# Side-chain changes in a minibinder against an anti-anti-sigma factor

The binder covers a largely helical surface of the anti-anti-sigma factor from Pseudokineococcus lusitanus, where nonpolar and small residues lie alongside several arginines. It is a 72-residue minibinder that meets this surface with its first and second helices. All structures here are computed models of the complex, and all binding outcomes are predictions drawn from them, not measurements.

Target sequence: MSAAGQDPAGVGTGSEQQPLRAAVHVDPADPERLWLTGDVDLHAVEAAGTGLWEALRGVRVVEAGGVTFMDSTGLRCLTAAMGGARLAGVRLTVVDPPPQVRHVLRVSGVEALVDVVEDGGPAPG

Starting binder: PEAARIAYEVIVILAEDAASAKDPEYREALQEIAKPVLERLGERVKKSGGSPEELKLLQMAIDLYNEVAKQN

Each variant is made from the incumbent, the best design so far, and compared with it.

## 1. I33L and P36E

In the binder's second helix, Ile33 rests against target Met82 and Pro36 against target Leu113. Changing both is predicted to improve binding, and this variant becomes the incumbent.

Leu33 retains Met82 and also reaches target Arg86, while Glu36 retains Leu113 and forms a salt bridge with that arginine. Binder Val10 and Arg40 pick up target Val110 and Ala112, respectively, although binder Glu32 loses its packing against Arg86. The new charge pair and the removal of a proline from a helix may both help, but their contributions cannot be separated.

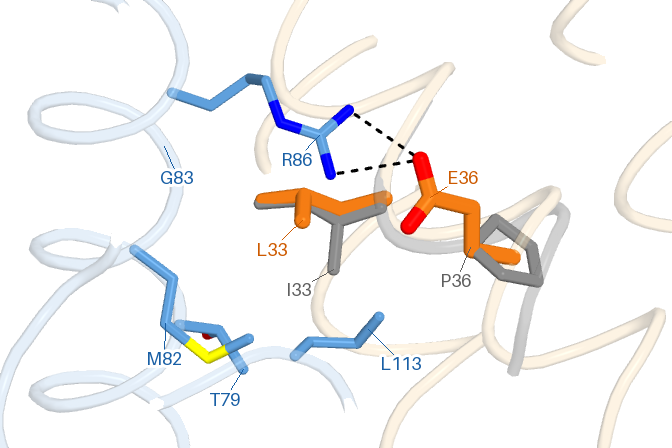
I33L and P36E near target Met82, Arg86 and Leu113, with old side chains in gray, new ones in orange and target residues in blue. Throughout, dashed lines are the polar contacts of just the one model drawn; the description keeps to bonds found in a majority of the models.

## 2. I13V and D23A

Binder Ile13, in the first helix, lies against target Arg76, and Asp23, in the following loop, forms a salt bridge with target Arg57. Shortening both is expected to reduce affinity, so the incumbent stays.

Val13 still meets Arg76, but Ala23 only grazes Arg57. The lost charge pair or the smaller nonpolar surface at position 13 could be responsible.

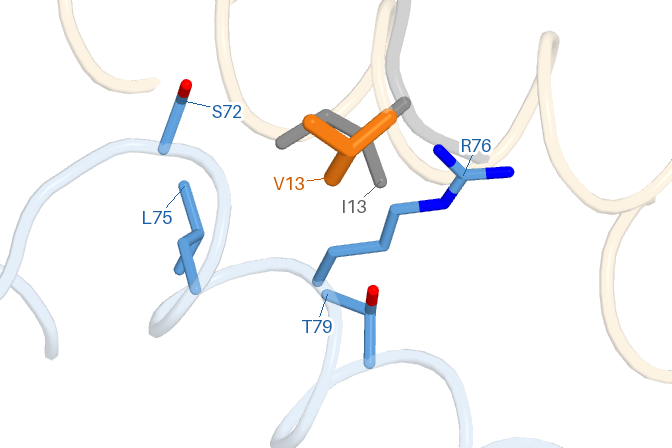
I13V beside target Ser72, Leu75, Arg76 and Thr79.

## 3. A3L, E25Q and E32D

Ala3, in the binder's first helix, contacts target Val107. In the second, Glu25 brushes target Leu87 and Glu32 forms a salt bridge with target Arg86. Together the changes are predicted to impair binding, and they are dropped.

Each new residue keeps the same partner, so the contacts do not explain the result. Leucine may be too bulky at position 3, or the shorter aspartate may pair less comfortably with Arg86.

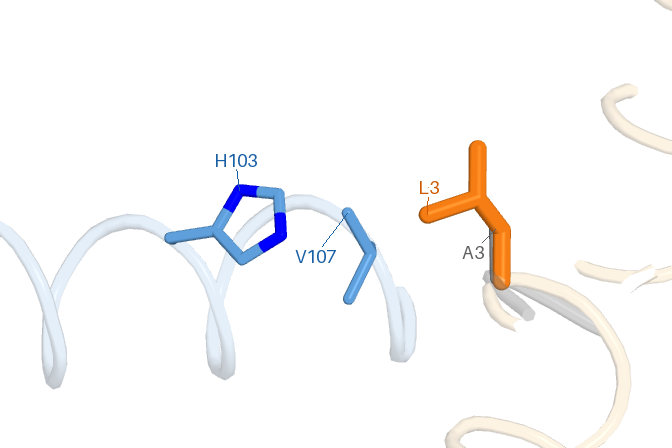
A3L beside target His103 and Val107.

## 4. E25G, V37L and K56R

Binder Glu25 skims target Leu87, and Val37, also in the second helix, only just reaches target Ser108 and Leu113. Lys56, in the third helix, has no lasting target partner. Predicted binding is about unchanged, and the incumbent stands.

Leu37 settles against target Gly109, Val110 and Leu113. Meanwhile binder Val10 trades Val110 for Ser108, which binder Ile6 loses, suggesting that packing is redistributed without net gain.

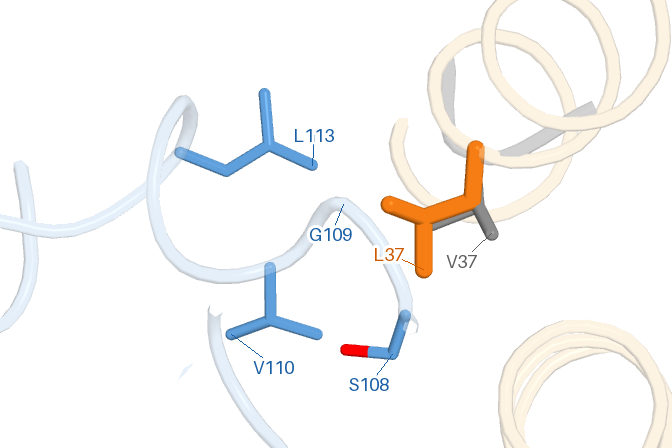
V37L with target Ser108, Gly109, Val110 and Leu113.

## 5. A7S, E9L and Q31I

In the binder's first helix, Ala7 sits against target Ser108 and Glu9 against target Ser72. Gln31, in the second helix, lies outside the interface. This combination is expected to enhance affinity and is carried forward as the incumbent.

Ser7 keeps the Ser108 contact and adds hydrogen bonds to the backbone of target Val107 and Ser108. Leu9 keeps Ser72 and extends to target Leu75, while Ile31 stays unengaged. A small hydroxyl group can satisfy exposed backbone, and leucine suits a nonpolar neighbor better than glutamate does. Either could explain the gain, as neither is tested alone.

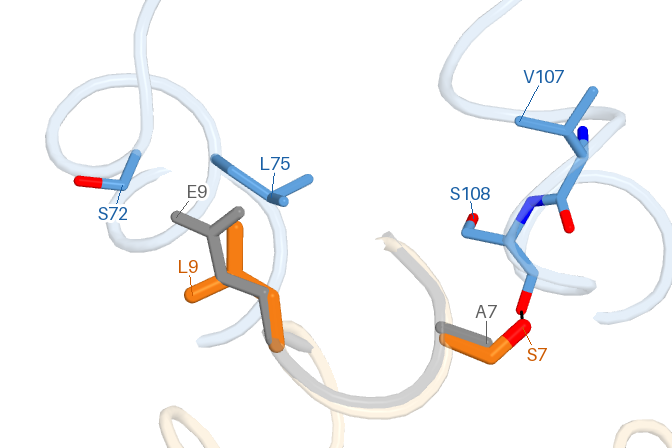
A7S and E9L with target Ser72, Leu75, Val107 and Ser108.

## 6. P1S, K35R and V37L

Pro1, at the binder's amino terminus, and Lys35, in its second helix, do not engage the target, while Val37 lightly touches target Ser108 and Leu113. The changes are predicted to be tolerated without benefit and are not kept.

Leu37 again meets target Gly109, Val110 and Leu113. Binder Val10 loses Val110 and Ser7 loses its hydrogen bond to Ser108, which may offset the added packing.

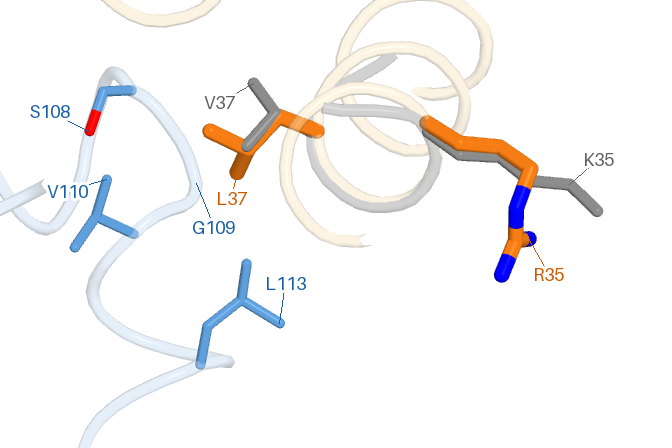
V37L and K35R, with target Ser108, Gly109, Val110 and Leu113.

## 7. I6A, Y8F and V37L

Binder Ile6 lies against target Val107 and Ser108, its first-helix neighbor Tyr8 is outside the interface, and Val37 skims target Ser108 and Leu113. Expected affinity stays level, leaving the incumbent in place.

Ala6 keeps the same partners, so a large side chain seems unnecessary there. Leu37 makes its added contacts, but binder Ile13 and Arg40 part from target Leu75 and Gly109, respectively.

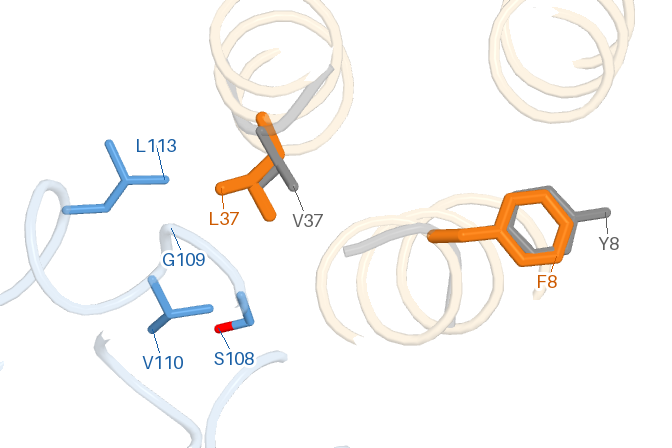
V37L and Y8F, with target Ser108, Gly109, Val110 and Leu113.

## 8. I6A and A15L

Binder Ile6 contacts target Val107 and Ser108, whereas Ala15, further along the first helix, has no regular partner. The pair is predicted to be neutral and is not adopted.

Ala6 preserves the local contacts and Leu15 finds none, though binder Arg40 loses target Gly109. Added nonpolar bulk probably offers little where it does not meet the target.

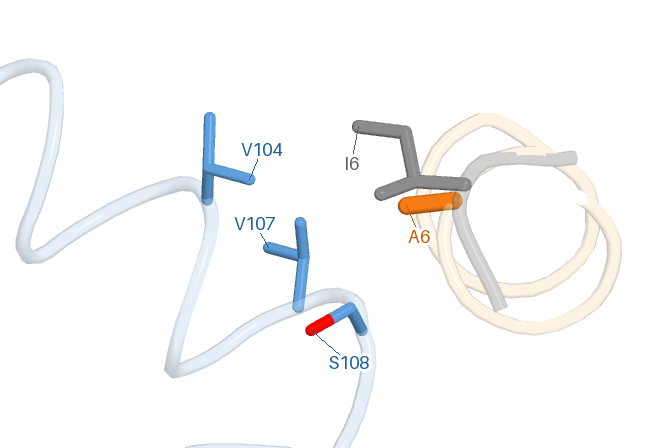
I6A beside target Val104, Val107 and Ser108.

## 9. I6A and E25G

This variant trims binder Ile6, which rests on target Val107 and Ser108, and removes the side chain of Glu25, which grazes target Leu87. No appreciable shift in affinity is expected, and the incumbent remains.

Ala6 and Gly25 reproduce the earlier contacts, suggesting that the charge at position 25 contributes little.

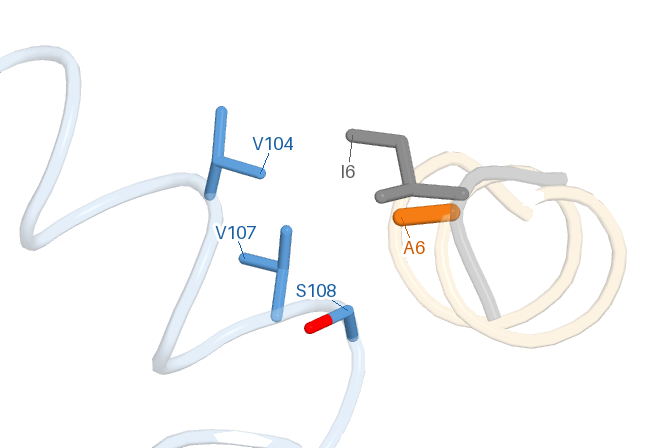
I6A with target Val104, Val107 and Ser108.

## 10. I6A, R44N and K56R

Binder Ile6 meets target Val107 and Ser108, second-helix Arg44 donates a hydrogen bond to the Val107 backbone, and Lys56 is outside the interface. Binding is predicted to match the incumbent's, which is retained.

Asn44 no longer reaches the target, and binder Arg40 loses target Gly109. The Arg44 hydrogen bond appears dispensable, perhaps because fixing a long, flexible side chain costs much of what the bond provides.

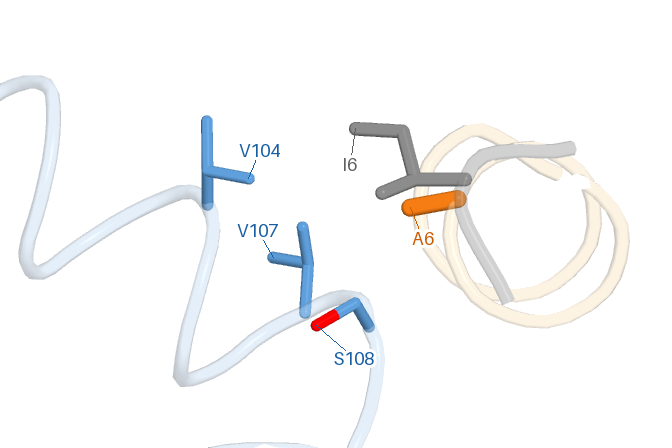
I6A near target Val104, Val107 and Ser108.

## 11. V37L and G42A

In the binder's second helix, Val37 brushes target Ser108 and Leu113, and Gly42 has no target partner. The changes are expected to leave affinity about the same and are set aside.

Leu37 contacts target Gly109, Val110 and Leu113, but binder Val10 loses Val110 and Ser7 loses its hydrogen bond to Ser108. Binder Ile13 exchanges target Leu75 for Ser72. Gains and losses again seem to balance.

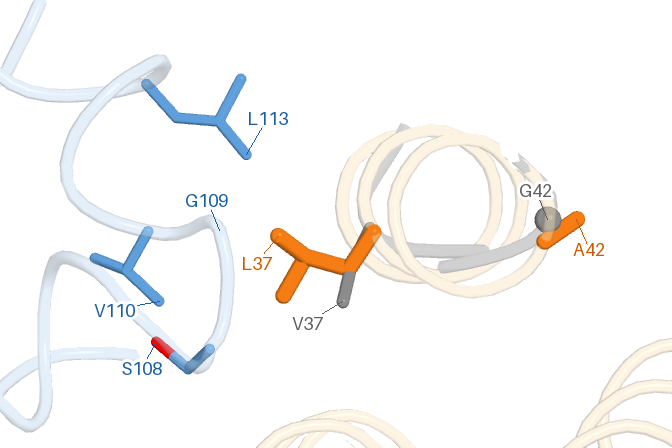
V37L and G42A, with target Ser108, Gly109, Val110 and Leu113.

## 12. L14A, Y26H and A29P

Binder Leu14, in the first helix, covers target Thr79. In the second, Tyr26 lies across target Arg57, Gly83 and Gly84 and hydrogen-bonds to the Ala80 backbone, while Ala29 fits against target Gly83, Arg86 and Leu87. This variant is predicted to be severely damaging and is discarded.

Ala14 scarcely reaches Thr79. His26 touches Arg57 and Leu87 but loses the glycines and the hydrogen bond, and Pro29 loses Gly83. Binder Asp17 also stops packing against target Arg76. Glycines leave a shallow patch that a tyrosine ring can cover, so uncovering it is plausibly costly. Proline may also distort the helix, and no single change can be blamed.

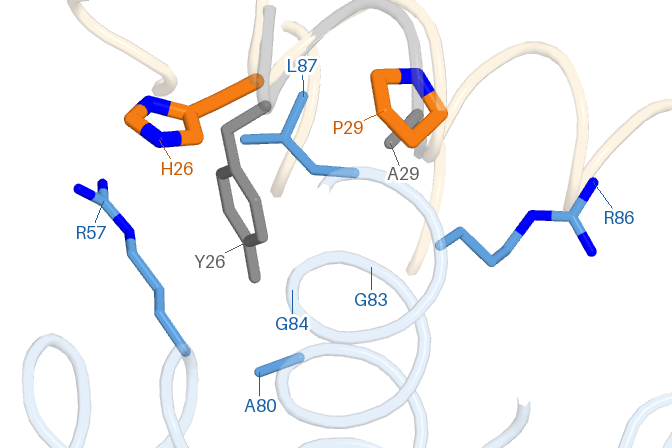
Y26H and A29P with target Arg57, Ala80, Gly83, Gly84, Arg86 and Leu87.

## 13. I6A, E25D and R44N

Binder Ile6 touches target Val107 and Ser108, Glu25 skims target Leu87, and Arg44 bonds to the Val107 backbone. Shortening all three is predicted to be tolerated, but it does not displace the incumbent.

Ala6 and Asp25 keep their partners while Asn44 disengages, further evidence that the arginine's hydrogen bond matters little.

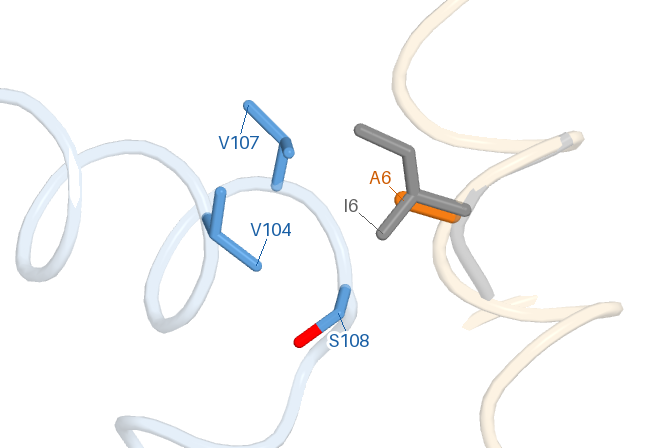
I6A alongside target Val104, Val107 and Ser108.

## 14. I6A and K22D

The change at binder Ile6, next to target Val107 and Ser108, comes with a charge reversal at Lys22, a loop residue outside the interface. Predicted affinity hardly moves, and neither change is kept.

Binder Glu25 draws closer to target Leu87, and Arg40 loses target Gly109. Asp22 gains no partner, which probably explains why its charge has little effect.

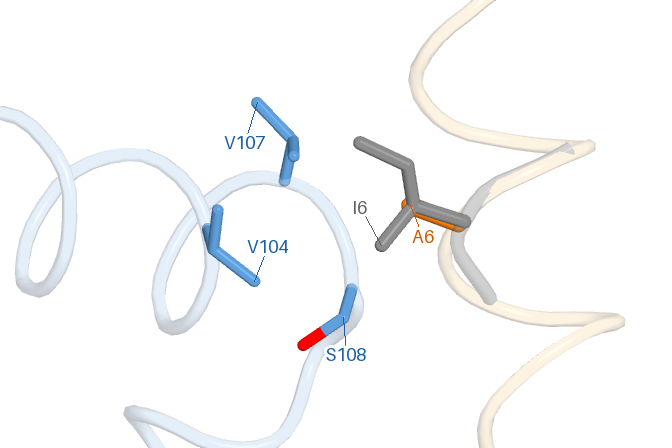
I6A and target residues Val104, Val107 and Ser108.

## 15. A15L and G50R

Neither Ala15, in the binder's first helix, nor Gly50, in a loop, is in sustained contact with the target. The variant is expected to bind about as well as the incumbent, which stays.

Leu15 and Arg50 also remain clear of the target, consistent with the lack of effect.

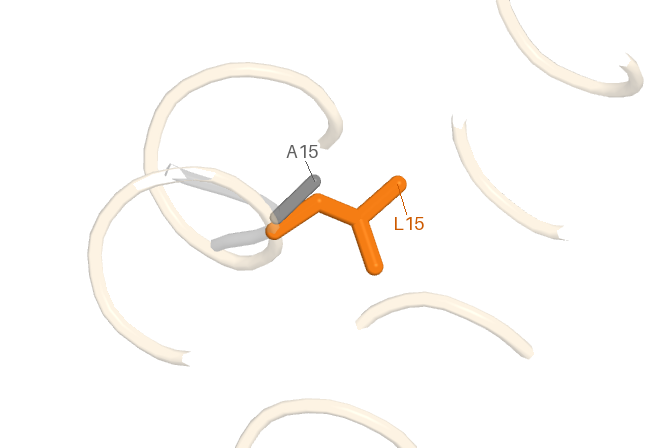
A15L, with no target residue close enough to be drawn.

## 16. I6A and V37L

Binder Ile6 sits against target Val107 and Ser108, and Val37 makes glancing contact with target Ser108 and Leu113. Changing them together is predicted to make little difference, so the incumbent holds.

Ala6 keeps its contacts, and Leu37 reaches target Gly109, Val110 and Leu113 as binder Arg40 loses Gly109. In each V37L variant, the added packing comes with a loss elsewhere, which may explain the lack of gain.

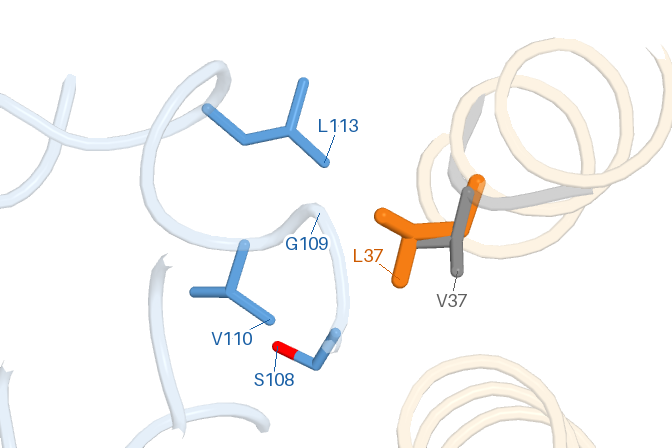
V37L beside target Ser108, Gly109, Val110 and Leu113.

## 17. E36D and R40I

In the binder's second helix, Glu36 pairs with target Arg86 and touches Leu113, while Arg40 lies along target Gly109 and Ala112. These changes are predicted to be neutral and are not carried forward.

Asp36 maintains both the salt bridge and the Leu113 contact, and Ile40 retains only Gly109. Position 36 appears to accept either acid, and the Ala112 contact seems minor.

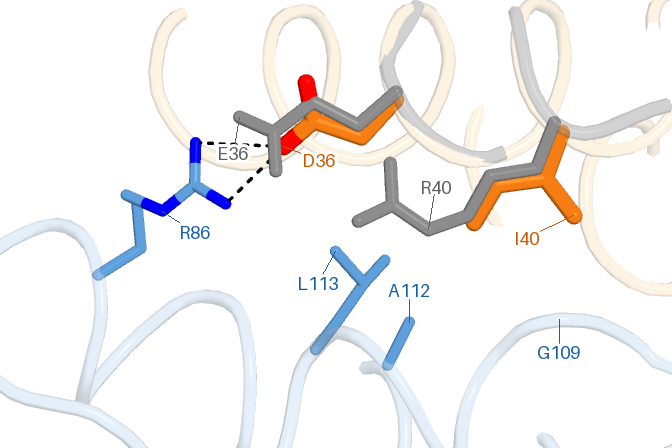
R40I and E36D with target Arg86, Gly109, Ala112 and Leu113.

## The resulting design

The best design overall is variant 5, which carries A7S, E9L, Q31I, I33L and P36E. It is predicted to bind better than the starting design, and its interface is modeled with confidence.

Final binder: PEAARISYLVIVILAEDAASAKDPEYREALIELAKEVLERLGERVKKSGGSPEELKLLQMAIDLYNEVAKQN

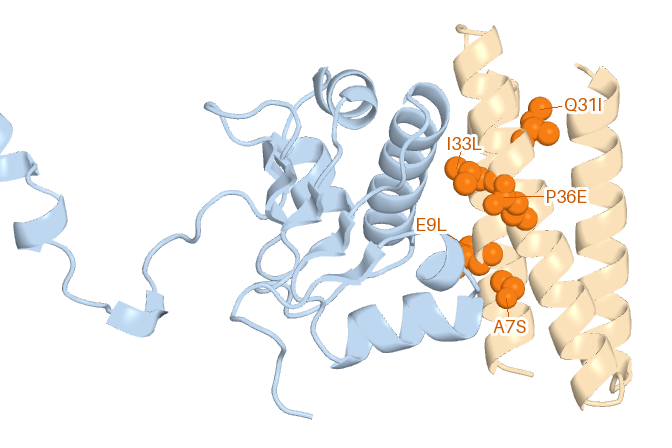
The whole final complex, with the target in pale blue, the binder in pale orange and side chains that differ from the start as orange spheres.

## What the predictions favor

The predictions favor nonpolar side chains at binder positions 9, 10, 13, 14 and 33, covering target Leu75, Thr79, Met82 and Val110. Acids complement the nearby arginines: binder Glu16 and Asp17 face target Arg76, and Glu32 and either acid at position 36 face target Arg86. The preferred design also reaches the target backbone through Ser7 and Tyr26, with the tyrosine ring and a small Ala29 lying over target Gly83. These preferences are inferred from grouped changes, and those at positions 10, 16 and 17 from modeled contacts alone.

Binder positions 6, 25, 37, 40 and 44 accept the replacements tried without predicted benefit. The main thing to avoid is shrinking Leu14 and Tyr26 while placing proline at position 29. Smaller predicted penalties follow trimming Ile13 together with Asp23, and enlarging Ala3 while neutralizing Glu25 and shortening Glu32.